The target is the META domain-containing protein from Wielerella bovis.

Target sequence: MKFLPLLCAALLCACTTSIPNQQNTIVNQQNAPSLPLAGKWQLAAFTGFSTQQIQQAQAYMDLSKMPDAHANMGCNQLIFQAKIIDATQIQFDNIASTLMACDEEMKLEQTFSQASHQGAWTYSLQNNRLILRHEMGVEMQFTP

Starting minibinder sequence: QRPRVGDEEKPLRDDGRRVRAYFYDADPNLDDGDVTDNSELLAIVEIINPDGTVERRTEFLMTSPDAADNILNFFADDDDDDDD

Everything said here about structure and binding comes from computational prediction, not measurement.

Does the binder mutation T63I damage predicted binding relative to the baseline, the best design so far?

Result: It does; predicted binding suffers. The binder's loop residue T63 hydrogen-bonds to the backbone of target I95, using both its own backbone and its side chain. Isoleucine has no hydroxyl to offer, which may be why the mutant cannot be placed reliably. The starting design remains the baseline.

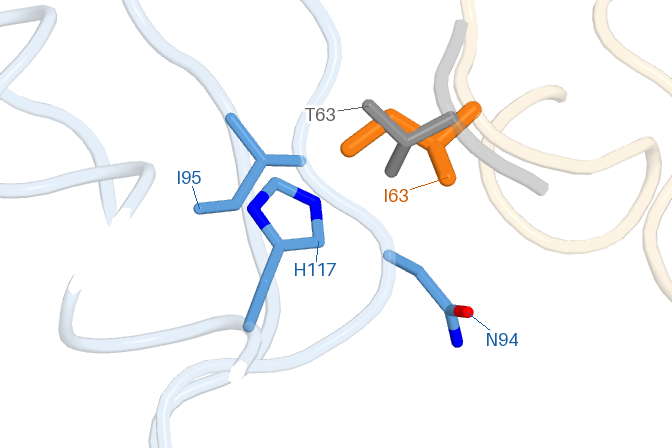
T63I near target N94, I95 and H117, with the old side chain gray, the new one orange and target residues blue. Each close-up shows one of several predicted models, with close polar atoms joined by dashes; the text counts only contacts that most of the models share.

Does D81N compromise predicted binding?

Result: No, it roughly matches the baseline, which is kept. This binder loop position makes no lasting contact with the target as aspartate or asparagine, so its charge seems to matter little.

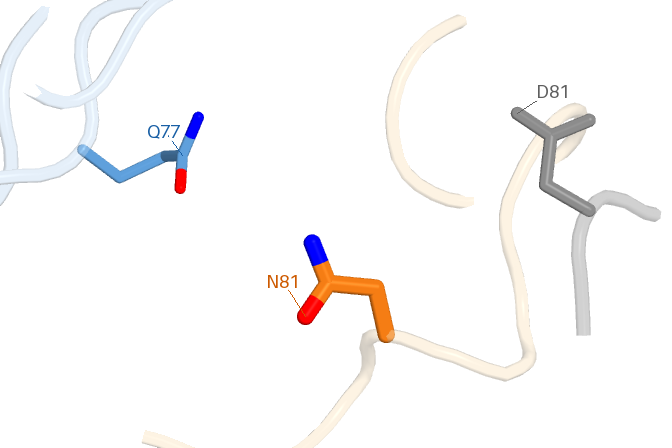
D81N near target Q77, with the old binder laid onto the new pose.

Does the L42I/M62E mutant gain or lose predicted affinity?

Result: It loses a great deal and is dropped. In the baseline, the binder's strand residue L42 grazes target L99, and M62 grazes target I95 and A96. The mutant has no dependable pose. A charge beside those nonpolar residues could be costly, but the two mutations cannot be separated.

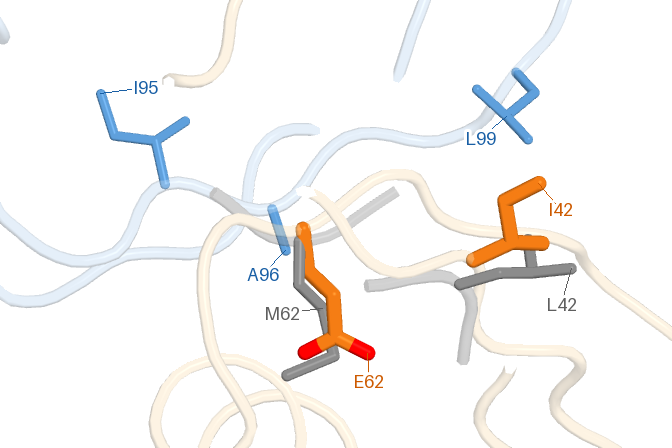
M62E and L42I with target I95, A96 and L99.

How does L61V/I71F compare with the baseline in predicted affinity?

Result: It falls far short and is discarded. The binder's L61 pairs its backbone with target S97 and rests against target L99, while I71, in the binder's helix, leans on target A96. With a shorter side chain at 61 and a bulkier one at 71, no convincing complex emerges. Either could be responsible.

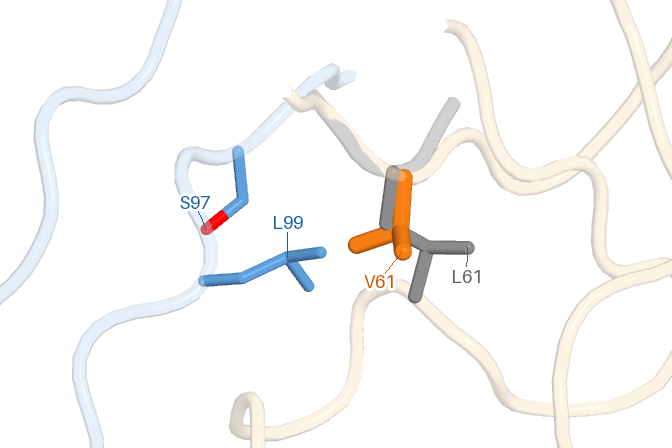
L61V with target S97 and L99.

Does L61M/S64I damage modelled binding?

Result: It does, severely, and the baseline stays. Methionine puts a more flexible chain where leucine meets target L99, and isoleucine cannot make the hydrogen bond from the binder's S64 to target N94. The pose becomes too uncertain to tell which matters more.

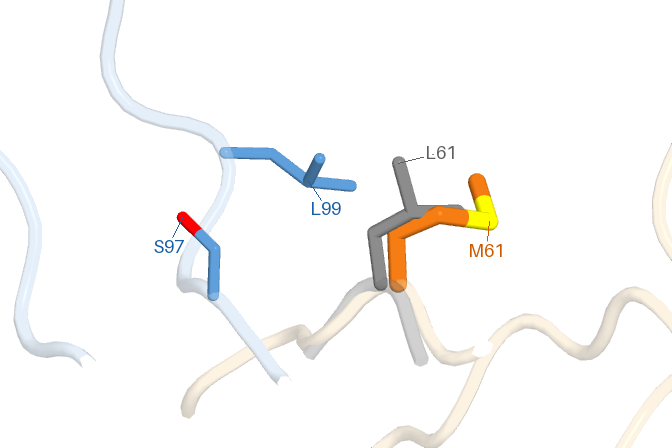
L61M with target S97 and L99.

Does L61I/D81E compromise predicted binding?

Result: No, it comes out about level and is not adopted. The binder's I61 keeps both the backbone bond to target S97 and the contact with L99, so a similarly sized aliphatic residue appears to serve. Binder position 81 stays out of contact. The loss of the bond from the binder's T63 side chain to target I95 has little apparent net effect.

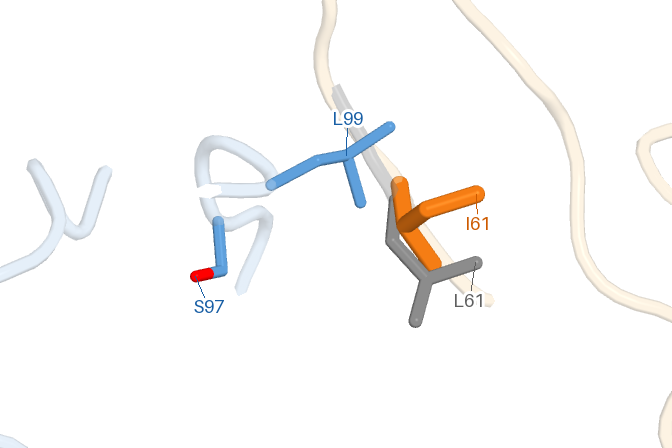
L61I with target S97 and L99.

Does T63S/A67L gain or lose predicted affinity?

Result: It gains, and becomes the baseline. In the binder's helix, A67 reached only target N94, whereas leucine also reaches F80 and A96. The binder's S63 gives up threonine's bonds to target I95 and just brushes N94, and binder I71 leaves target A96. Meanwhile a binder loop engages, with V35, T36 and D37 settling against target Q110, A96 and H117, respectively. The broader contact plausibly outweighs the lost bonds, though neither mutation can be credited alone.

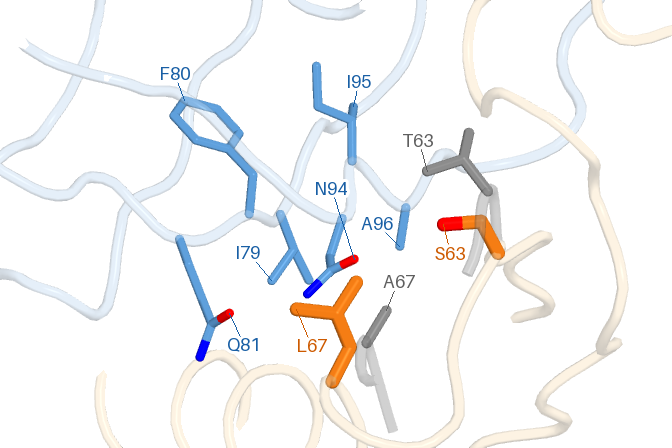
A67L and T63S with target I79, F80, Q81, N94, I95 and A96.

How does N70G compare with the baseline in predicted affinity?

Result: It outperforms the baseline and replaces it. The binder's helix residue N70 hydrogen-bonded to the backbone of target F80, while glycine only skims target D68 and I79. However, binder L67 now lies against target I79. Removing the side chain may let the helix fit this nonpolar patch better, even at the cost of a hydrogen bond.

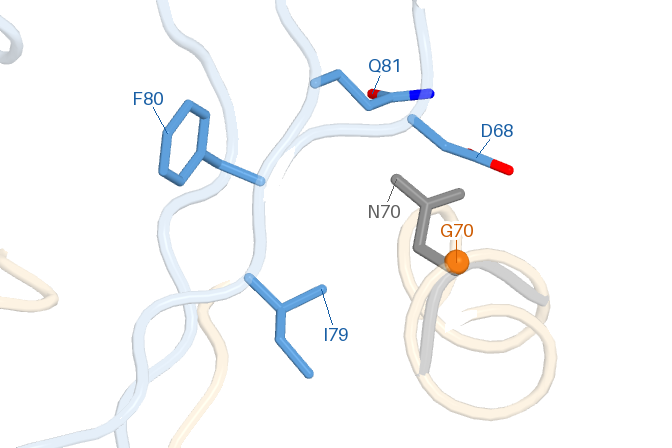
N70G with target D68, I79, F80 and Q81.

Does E59Y/L61F damage predicted binding?

Result: It does, so the baseline is unchanged. On the binder's strand, Y59 presses against target L99, which glutamate only grazed, and F61 keeps leucine's contacts with target S97 and L99. But binder V35 loses its backbone bond to target H117, and binder F60 leaves target Q77. The added aromatic bulk may disturb the fit nearby.

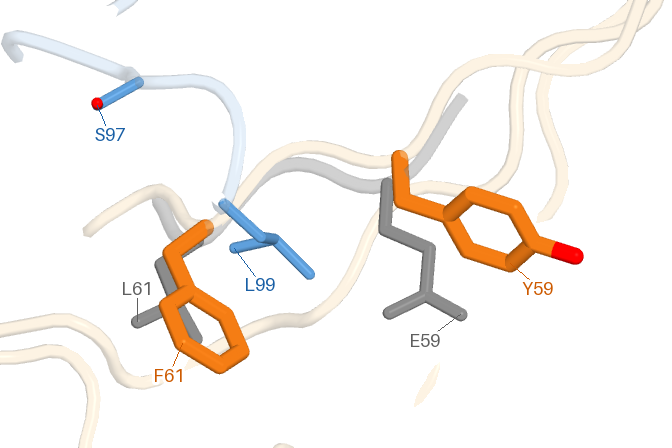
L61F and E59Y with target S97 and L99.

Does M62L/L67A compromise predicted binding?

Result: Yes, and it is set aside. The binder's L62 touches target A96 as methionine did, but A67 retains only target N94, losing I79, F80 and A96. Binder S63 and S64 gain hydrogen bonds to target I95 and N94, while the binder loop loses its hold on target A96, S97 and H117. The new bonds apparently do not repay those losses.

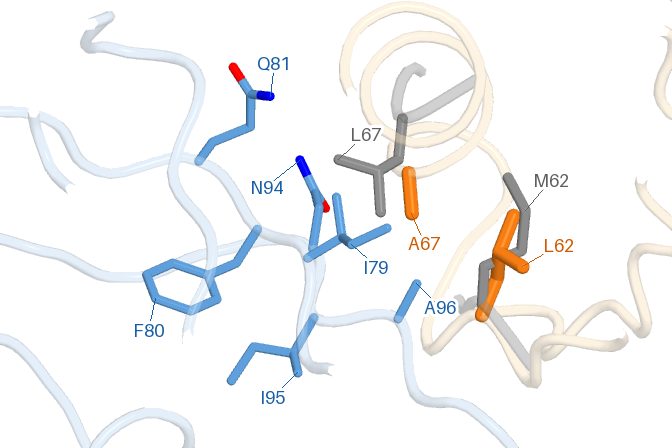
L67A and M62L with target I79, F80, Q81, N94, I95 and A96.

Does M62L alone gain or lose predicted affinity?

Result: It loses heavily and is not kept. The binder's M62 sits against target A96, and with leucine the complex has no reliable arrangement. An unbranched, flexible chain may fit this spot better. The contacts do not explain why the loss is milder when L67A is also present.

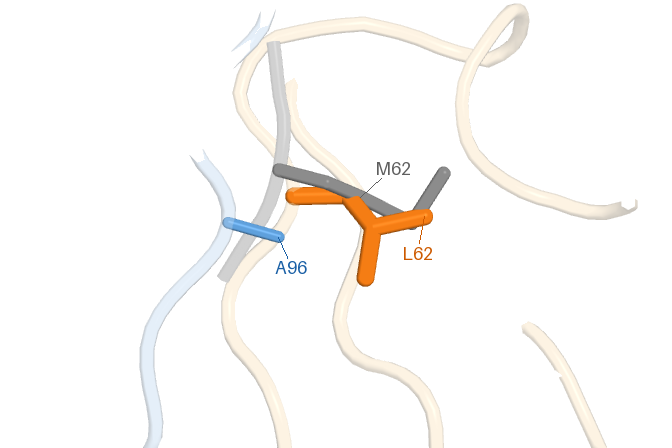
M62L with target A96.

How does E59S/L61F compare with the baseline in predicted affinity?

Result: It falls far below the baseline, which stands. The binder's S59 is as marginal a contact as glutamate, and F61 keeps the backbone bond to target S97 but no longer rests on L99. The binder loop again loses contacts with target A96, S97 and H117, although S63 and S64 engage target I95 and N94. F61 is common to two weaker mutants, which casts suspicion on it without isolating it.

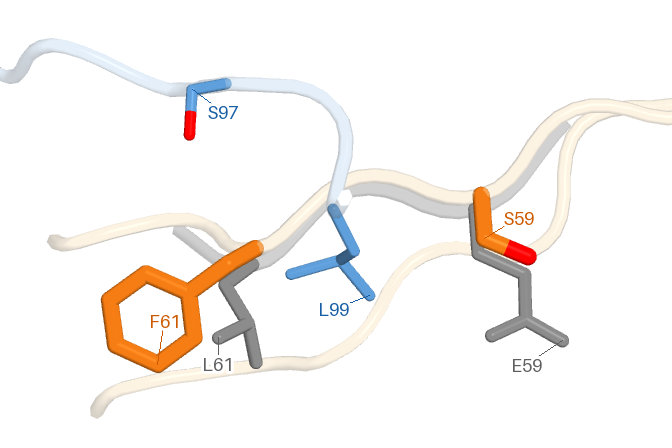
L61F and E59S with target S97 and L99, the old binder laid onto the new pose.

Does F60Y/S64K damage modelled binding?

Result: It does, badly, and is not carried forward. The binder's strand residue F60 spreads across target Q77, I79, A96, S97 and T98. Tyrosine keeps all but Q77, and binder L67 comes away from target I79. The binder's K64, like serine, scarcely meets target N94. These modest changes do not account for so large a drop.

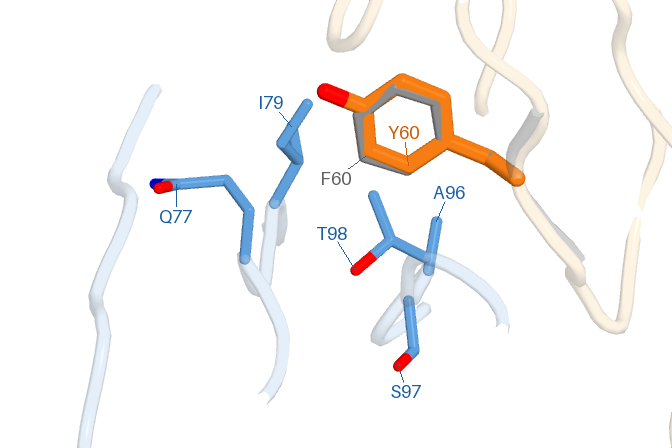
F60Y with target Q77, I79, A96, S97 and T98.

Does I71Y compromise predicted binding?

Result: Yes, greatly, so the binder keeps I71. Tyrosine preserves the contact with target I79, adds A96 and hydrogen-bonds to the backbone of N94, while binder G33 gains a bond to target Q114. Yet the binder's V35, F60 and L67 part from target S97, Q77 and I79, respectively. The ring may be too large, which would also fit the earlier mutant containing I71F.

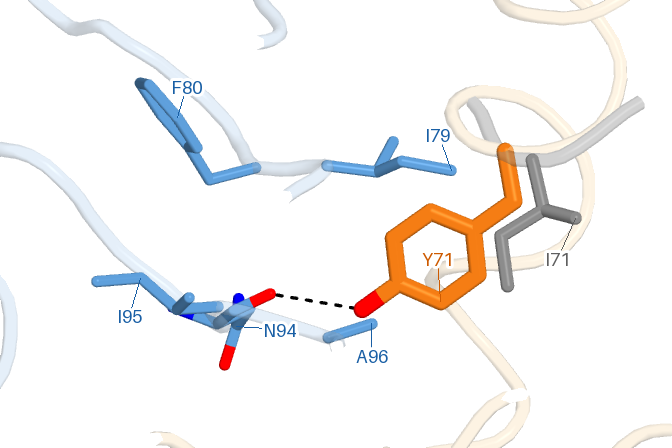
I71Y with target I79, F80, N94, I95 and A96.

Does F60Y alone gain or lose predicted affinity?

Result: It loses a lot, and the baseline holds. The binder's Y60 again misses target Q77. Binder V35 and T36 lose contacts with target S97, H117 and A96, while S63 and S64 pick up target I95 and N94. The added hydroxyl is enough to cause the drop, perhaps because it is hard to accommodate against this surface.

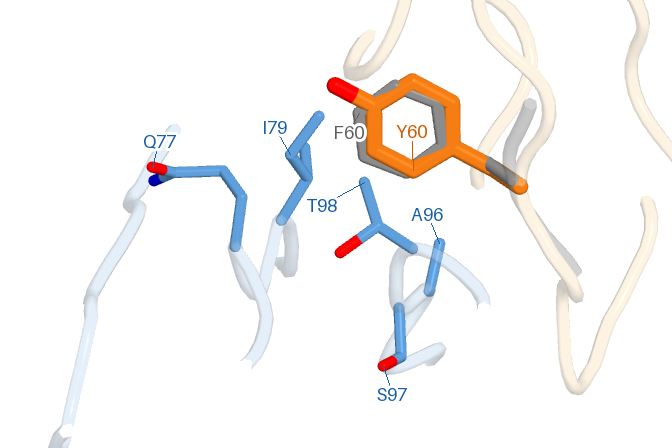
F60Y alone with target Q77, I79, A96, S97 and T98.

How does D32E/F60Y compare with the baseline in predicted affinity?

Result: It falls far short and is also dropped. The binder's loop residue D32 brushed target M106, whereas glutamate finds no steady partner. The pose shifts, and the binder trades loop contacts for ones at S63 and S64, much as with F60Y alone. The longer acid offers no apparent rescue.

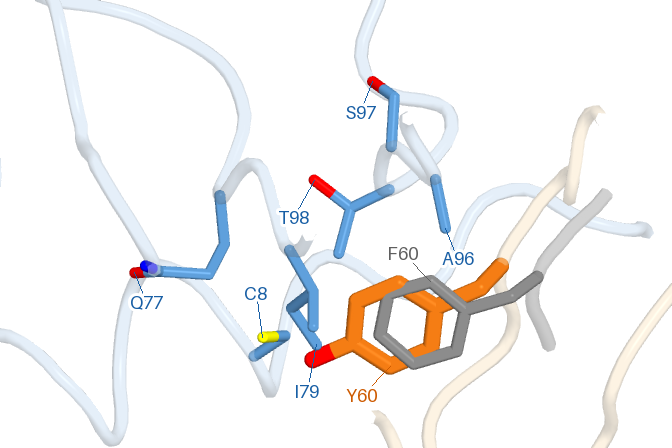
F60Y with target C8, Q77, I79, A96, S97 and T98, the old binder laid onto the new pose.

Does V35Y/D66Q damage predicted binding?

Result: It does, and the baseline is retained. The binder's V35 nestles against target S97, E109 and S113, and its backbone bonds to H117. Tyrosine holds none of these, and neighbouring T36 leaves target A96. The binder's helix position 66 only grazes target N94 either way, so an oversized residue at 35 is the likelier cause.

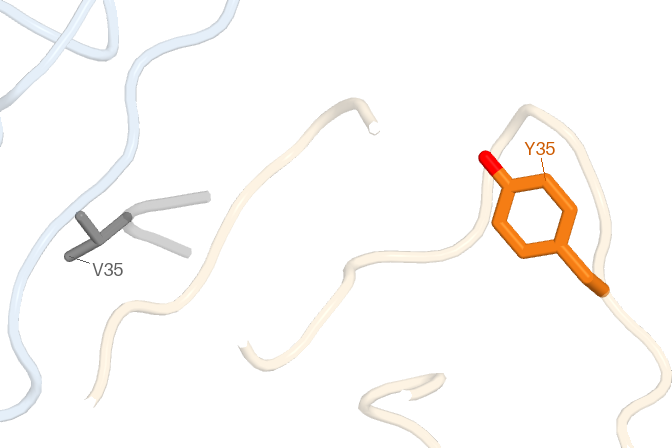
V35Y with the old binder laid onto the new pose and no target residue close enough to draw.

Does D32N/L67V compromise predicted binding?

Result: No, it is an improvement and becomes the baseline. The binder's V67 keeps target I79 and F80 while releasing N94 and A96. Uncharged N32 lightly touches target S97 and L99 as well as M106. Binder T36 swaps its contact with target A96 for a hydrogen bond to the I95 backbone, and the backbone of binder D66 bonds to target Q81. Valine may allow a closer fit, but either mutation could be behind the gain.

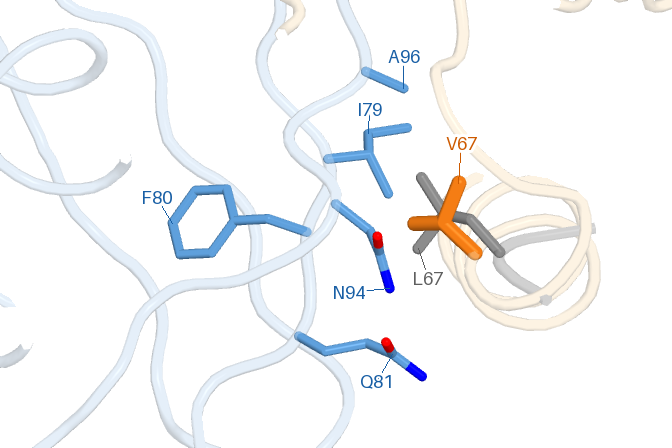
L67V with target I79, F80, Q81, N94 and A96.

Does F60V gain or lose predicted affinity?

Result: Neither; it is about unchanged, and the binder keeps F60. Valine retains target A96 and S97 but gives up Q77, I79 and T98, and binder T36 loses its bond to target I95. The contacts do not explain why this costs so little. The position seems to accept a smaller nonpolar residue more readily than a hydroxyl on the ring.

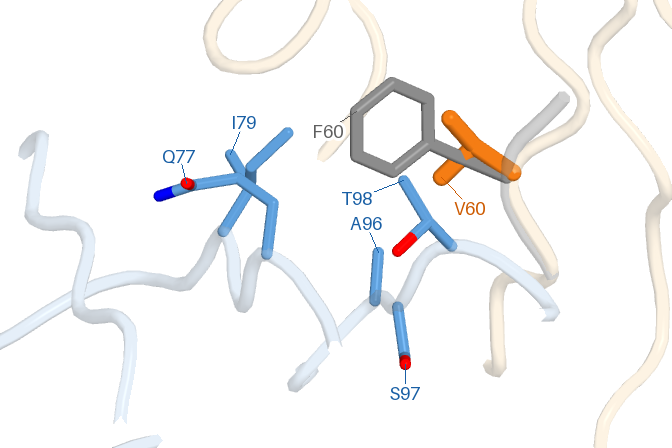
F60V with target Q77, I79, A96, S97 and T98.

The best design overall carries D32N/T63S/A67V/N70G. It is predicted to bind far better than the starting design, with a confidently modelled interface.

Final sequence: QRPRVGDEEKPLRDDGRRVRAYFYDADPNLDNGDVTDNSELLAIVEIINPDGTVERRTEFLMSSPDVADGILNFFADDDDDDDD

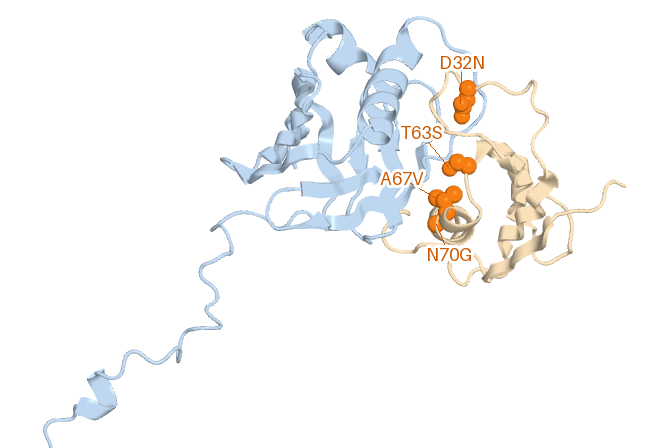
The final complex, with the target pale blue, the binder pale orange and side chains that differ from the start as orange spheres.

What does this target want from a binder?

The predictions favor a nonpolar strand running along target A96 to L99. Binder position 60 takes phenylalanine or valine. Position 61 suits leucine or isoleucine, bonding to the backbone of target S97 and covering L99, and 62 does best as methionine against target A96.

In the binder's helix, they favor valine or leucine at 67 against target I79 and F80, glycine at 70, and isoleucine at 71. The binder's F74 adds contact with target H70, Q77 and I79. The final model also has a hydrogen bond from binder N73 to target D68 and a salt bridge from binder D79 to target K65, though these three binder positions are untested.

The binder's loop from 34 to 37 holds target H117, largely through backbone bonds, with compact V35 against the target's helix. Serine at 63 and asparagine at 32 belong to the favored design, but each arrived with a partner mutation.

The predictions disfavor tyrosine at binder positions 60 and 71, leucine at 62 and isoleucine at 63. On the weaker evidence of paired mutations, they also disfavor tyrosine at 35, phenylalanine at 61 and alanine at 67. Gaining bonds around binder 63 and 64 is a poor predicted trade when the loop at 35 and 36 loses its grip.